# A helical minibinder for a bacterial C-type lectin domain protein

Target, a bacterial C-type lectin domain-containing protein, possibly one domain of it: MLFSIYRRIGLVLGLSLLLVNAAYSYTLLNSTLWSVNGHLYQVYGGSSSWEDAAAFANTVTVPGFYNGYLATVHSADENAVITSLLTLPAWLGGYQPPGELDPNANWRWVSGEPWTYTNWYPGQPNDYLGPGSEQYLVIYTNGMWHDYPQGTRPSFVVELNPVPDPASIVGLGAGLAGLLLRRRKR

Starting minibinder, 64 residues: MPPFSREEYLDFMRRALRVIYNNGNVAVIEVIAEWLTEEHGLSDDEFESVFDEALDRFAAEIRQ

The site has two main parts. The target's N-terminal helix presents Ile5, Tyr6, Arg8, Ile9, Val12 and Leu13, and all three binder helices touch it. The target's strands and loops, including Thr27, Leu29, Leu88, Pro89 and Pro154, meet binder helices 1 and 2.

All structures here are models, and outcomes reflect computed assessments of the interface, not measured affinities. Each variant is made from the best design so far, the incumbent, and compared with it. Mutations carry forward only when their variant becomes the incumbent.

## The binder's first two helices

Pro2→Ala in the binder's N-terminal loop, with Asp11→Asn and Leu17→Gln in helix 1, lowers predicted affinity. Pro2 and Asp11 only graze the target, whereas Leu17 rests against target Ile9. A polar amide may suit that aliphatic neighbour poorly, but the variant cannot be placed reliably, and no mutation is tested alone.

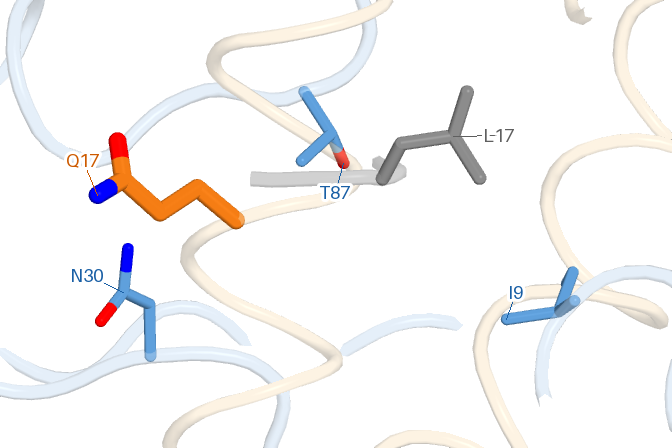
Leu17→Gln, overlaid on the earlier pose, with the old side chain gray, the new one orange, and target Ile9, Asn30 and Thr87 blue. In every panel, a dashed line is a polar contact in that particular model; the text follows the consensus of the predictions, so the two can differ.

Glu39→Asp in helix 2 leaves predicted affinity essentially unchanged. The shorter acid gives up a hydrogen bond to target Thr152 and only brushes Arg153, suggesting that this bond contributes little.

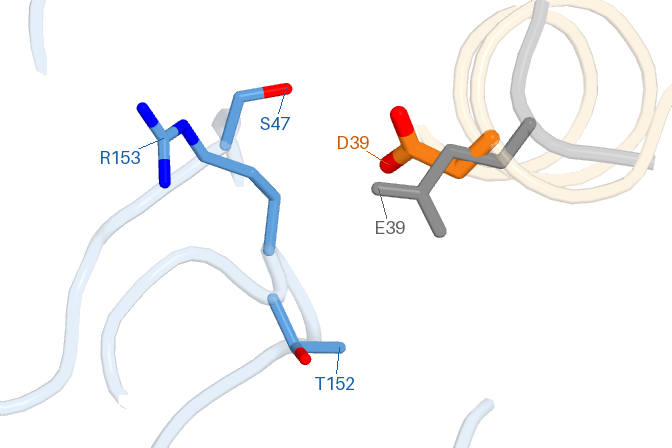
Glu39→Asp beside target Ser47, Thr152 and Arg153.

With Trp35→Phe in helix 2, predicted affinity is much higher, and this variant becomes the incumbent. Phenylalanine keeps tryptophan's contacts with target Leu88 and Pro89 but releases Pro154. Binder Met1 now reaches target Thr152 and Pro154, and binder Pro2 meets target Tyr148. The smaller ring plausibly makes room for the binder's N-terminus, outweighing losses elsewhere, including binder Glu39's hydrogen bond.

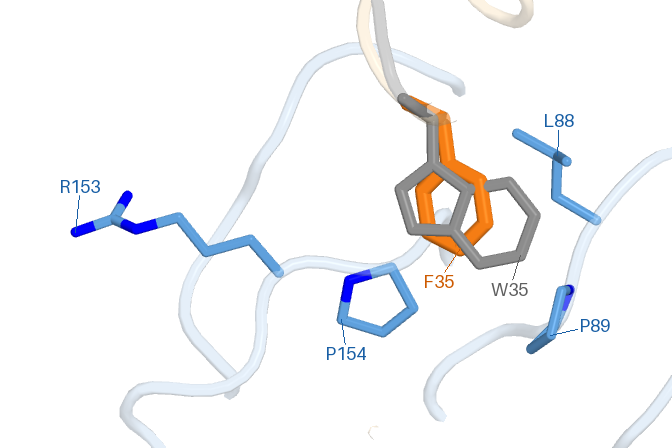
Trp35→Phe among target Leu88, Pro89, Arg153 and Pro154.

## Helix 3 against the target's N-terminal helix

Combining Glu48→Gln, Phe51→Leu and Asp52→Ser in helix 3 gives lower predicted affinity. In the incumbent, Glu48 touches target Met1, Phe51 covers target Ile5, Arg8 and Ile9, and Asp52 forms a salt bridge with that arginine. None of the replacements holds a steady contact, and the binder shifts. Lost packing and lost charge pairing may both contribute.

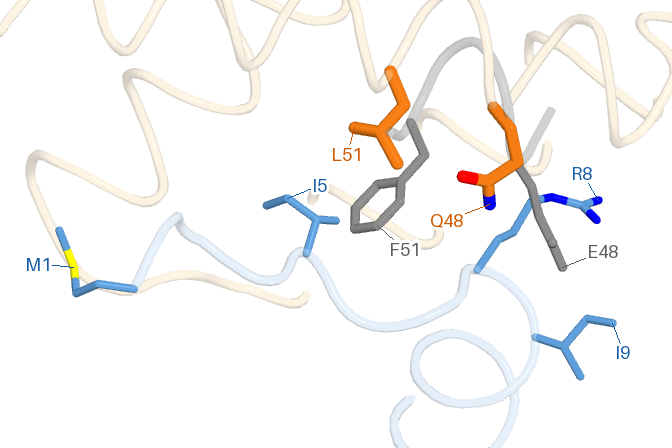
Phe51→Leu and Glu48→Gln with target Met1, Ile5, Arg8 and Ile9.

For Phe4→Met in the N-terminal loop, together with Phe51→His and Asp52→Thr, predicted affinity is much lower. Met4 keeps target Tyr140 but loses Pro89. The pose shifts, the more polar His51 trades phenylalanine's partners for target Tyr6, and the salt bridge disappears. This again implicates positions 51 and 52 without separating them.

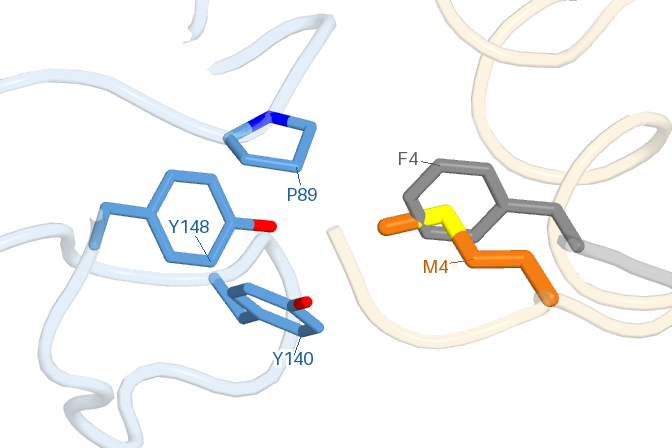
Phe4→Met near target Pro89, Tyr140 and Tyr148.

Leu55→Met, further along helix 3, makes no appreciable difference to predicted affinity. Methionine retains target Arg8 and Val12 and adds Ile9, but binder Leu17 loses that same isoleucine. Hydrophobic packing seems merely redistributed.

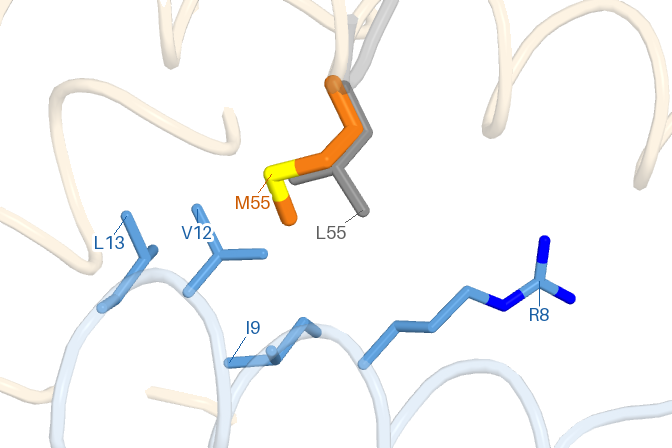
Leu55→Met against target Arg8, Ile9, Val12 and Leu13.

## The target loops around Pro89

Phe12→Leu, Phe35→Tyr and Phe58→Ile, one in each helix, make predicted affinity much lower. The incumbent's Phe12 and Phe35 share target Leu88 and Pro89, while Phe58 lies on target Leu13. Removing rings or adding a hydroxyl could disturb these nonpolar contacts, but the model finds no dependable arrangement, so the cause remains open.

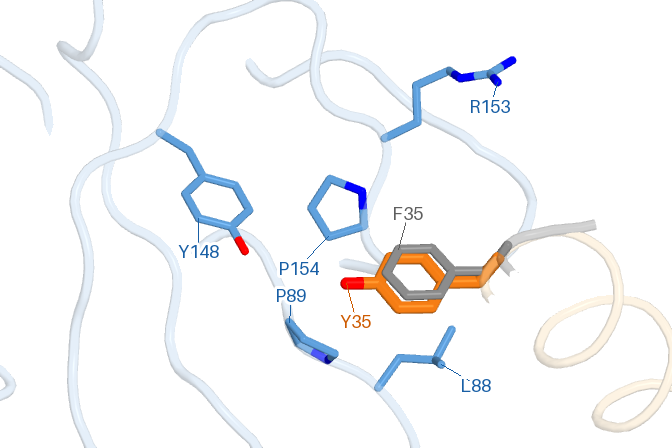
Phe35→Tyr with target Leu88, Pro89, Tyr148 and Pro154.

With Phe12→Tyr in helix 1, plus Val26→Ile and Glu34→Asp in helix 2, predicted affinity is lower. Tyr12 preserves the contacts with target Leu88, Pro89 and Thr141, and Ile26 still meets target Leu17. Position 34 loses a marginal contact with target Ser47, and binder Tyr21 leaves target Leu13. These small differences do not clearly explain the result.

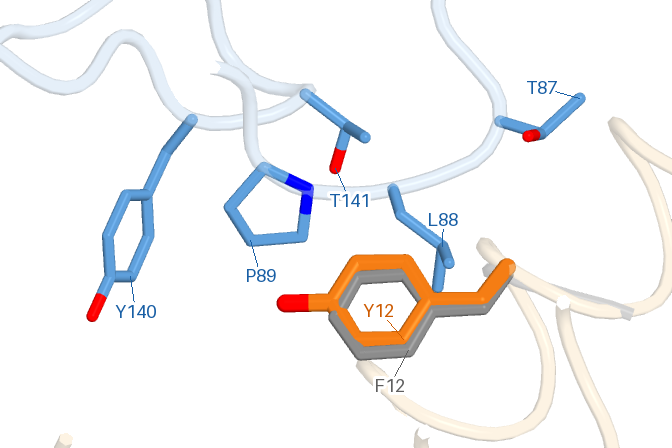
Phe12→Tyr beside target Leu88, Pro89 and Thr141.

The charge reversal Glu39→Arg yields about the same predicted affinity. Like glutamate, arginine lies against target Arg153, although it brings like charges together. As with aspartate earlier, this helix 2 position appears tolerant.

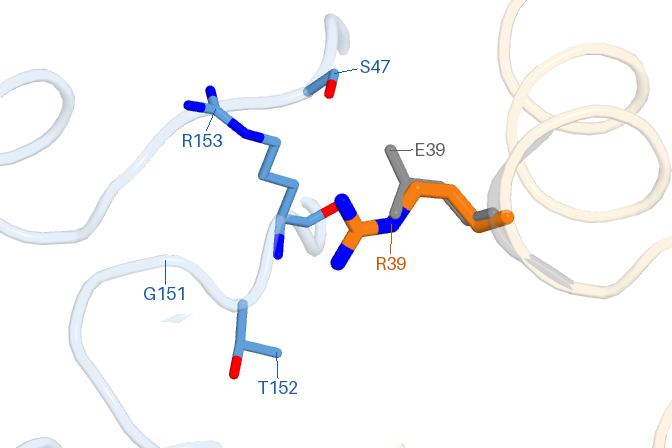
Glu39→Arg near target Thr152 and Arg153.

Met1→Ser at the binder's N-terminus lowers predicted affinity. Methionine spans target Pro89, Tyr148, Thr152 and Pro154. Of these, serine keeps only Tyr148, while adding a hydrogen bond to the backbone of target Asp147. That bond apparently cannot repay the lost nonpolar packing.

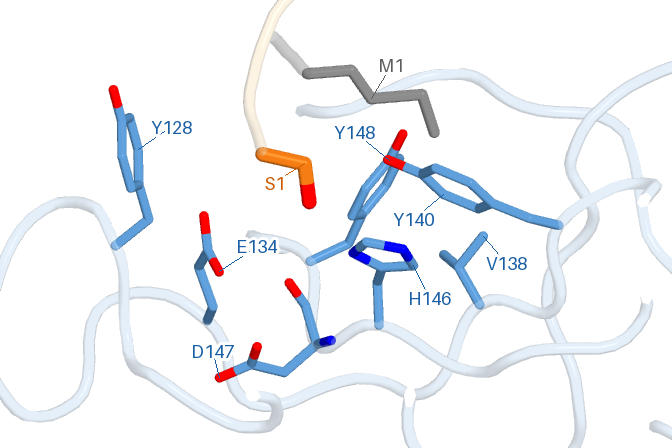
Met1→Ser among target Val138, Tyr140, Asp147 and Tyr148.

## The start of helix 2

Ala27→Leu, Val28→Ala and Ile32→Val together give much higher predicted affinity, and all three join Phe35 in the new incumbent. Where alanine scarcely reaches target Thr27, Leu27 sits against Val20, Tyr24 and Thr27. Ala28 gives up valine's packing on target Leu29 and Thr87, and Val32 keeps target Leu88. Binder Val19 now meets target Leu29, whose backbone hydrogen bond passes from binder Asn25 to Asn23. Leucine's added hydrophobic coverage is a plausible cause, but the smaller neighbours may also help the helices settle.

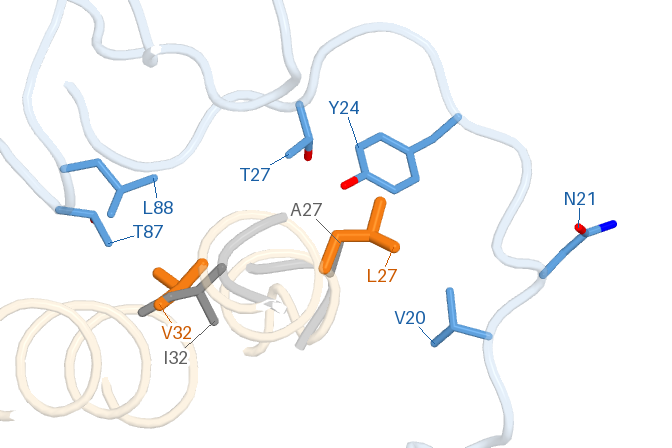
Ala27→Leu and Ile32→Val with target Val20, Tyr24, Thr27 and Leu88.

After Glu30→Met in the same helix, predicted affinity is lower. Glutamate nestles among target Leu2, Tyr6 and Tyr24 and hydrogen-bonds to Tyr6, whereas methionine touches target Leu18 instead. Binder helix 1 also loses contacts with target Ile9 and Leu13, suggesting that the carboxylate helps position the target helix.

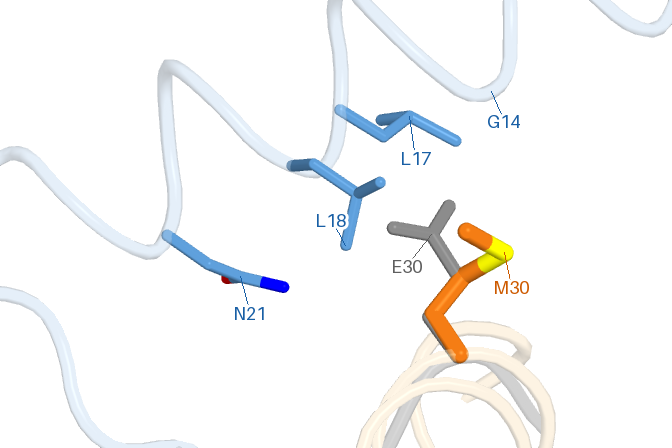
Glu30→Met, with the old binder overlaid on the new pose, near target Leu17, Leu18 and Asn21.

## Around target Arg8

Leu17→Met in helix 1, with Asp44→Ser and Asp52→Asn in helix 3, results in lower predicted affinity. The original residues contact target Ile9, Met1 and Arg8, respectively, and none of their replacements finds a lasting partner. Asparagine resembles aspartate in shape but lacks its charge, which may account for part of the decline.

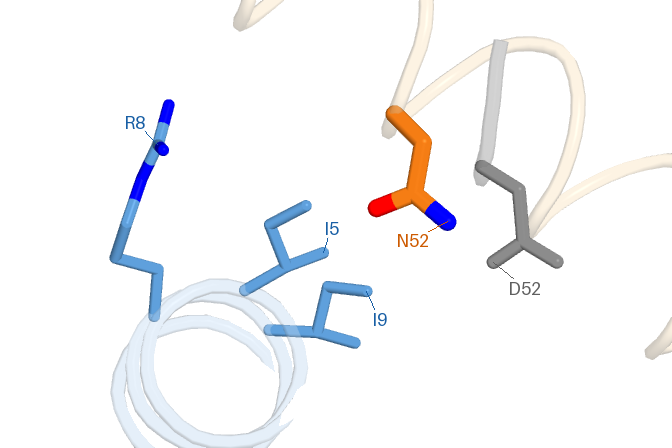
Asp52→Asn beside target Ile5, Arg8 and Ile9.

Asp52→Leu on its own also lowers predicted affinity. The salt bridge to target Arg8 gives way to a glancing contact, the pose shifts, and binder Leu17 and Ile20 leave target Ile9. Isolating position 52 strengthens the inference that its charge helps align the neighbouring hydrophobic surfaces.

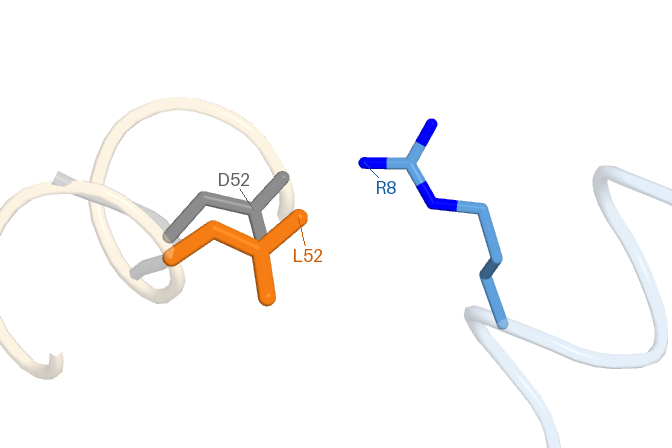
Asp52→Leu and target Arg8, with the old binder overlaid on the new pose.

With Leu55→Phe, predicted affinity holds roughly level. Like methionine, the ring adds target Ile9 to Arg8 and Val12. Binder Asp56 gains a salt bridge to target Arg8, while binder Ile20 loses target Leu13, so gains and losses may cancel.

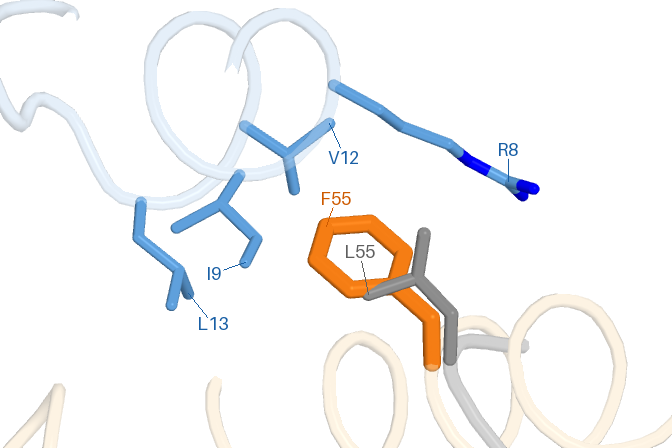
Leu55→Phe against target Arg8, Ile9, Val12 and Leu13.

## The target's strands and adjoining loops

Met1→Tyr at the N-terminus, Arg15→Thr in helix 1 and Ala28→Phe in helix 2 leave predicted affinity much lower. The incumbent's Met1 fits among target Pro89, Val138, Tyr148, Thr152 and Pro154, and its Arg15 hydrogen-bonds to the backbone of target Leu86 and Thr141. Threonine lacks arginine's reach, and the new rings could crowd the methionine site and target Leu29. Without a trustworthy model of this complex, these explanations remain conjecture.

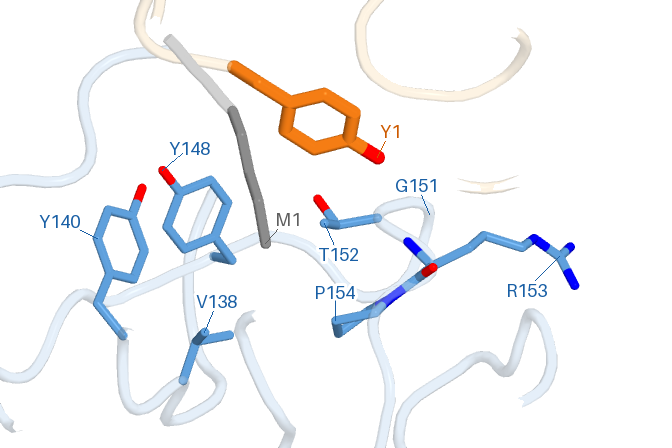
Met1→Tyr, overlaid on the earlier pose, among target Val138, Tyr148, Thr152 and Pro154.

For Val19→Arg, Leu27→Ile and Asp44→Asn, one in each helix, predicted affinity is much lower. Arg19 exchanges target Leu29 for Asn30 and hydrogen-bonds to the backbone of target Leu85 and Leu86. Ile27 trades target Tyr24 for Ala22, and Asn44 nearly loses target Met1. The binder's own Met1 leaves target Pro89, Val138 and Pro154. The new contacts apparently fail to compensate, though no single mutation can be blamed.

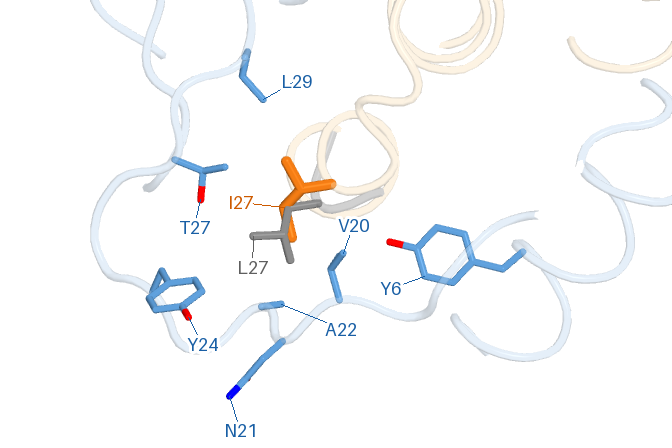
Leu27→Ile with target Val20, Ala22, Tyr24 and Thr27.

## The whole interface

The best design overall carries Trp35→Phe, Ala27→Leu, Val28→Ala and Ile32→Val. Its predicted affinity is much higher than the starting design's, and its interface is modelled with confidence.

Final sequence: MPPFSREEYLDFMRRALRVIYNNGNVLAIEVVAEFLTEEHGLSDDEFESVFDEALDRFAAEIRQ

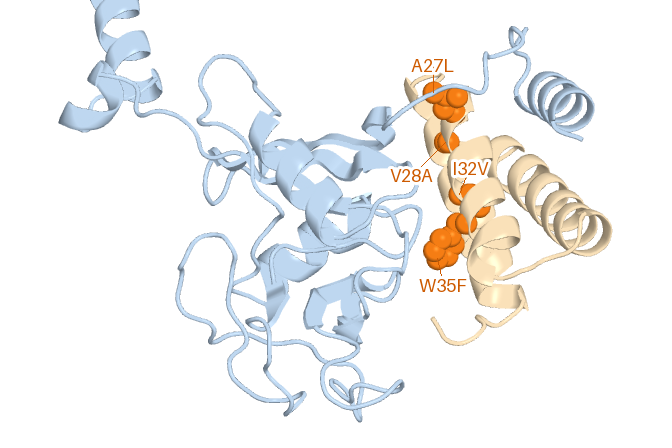
The final complex, with the target pale blue, the binder pale orange, and side chains that differ from the start as orange spheres.

At the target loops around Pro89, the predictions favor phenylalanine over tryptophan at binder position 35, and a long nonpolar methionine over serine at position 1. Binder Phe4, Phe12 and Arg15 complete this patch, though their individual contributions are untested. Near target Val20, Tyr24 and Thr27, the favored arrangement is leucine at 27, accompanied by the smaller Ala28 and Val32.

Along the target's N-terminal helix, the predictions favor hydrophobic packing, including binder Leu17, Ile20 and Phe51, supported by two acids: Glu30 for target Tyr6 and Asp52 for target Arg8. Binder position 39 tolerates either charge, and position 55 accepts leucine, methionine or phenylalanine. The changes to avoid, on this computed evidence, are removing the acids at 30 and 52, trading methionine at 1 for a small polar residue, and replacing several interface phenylalanines at once.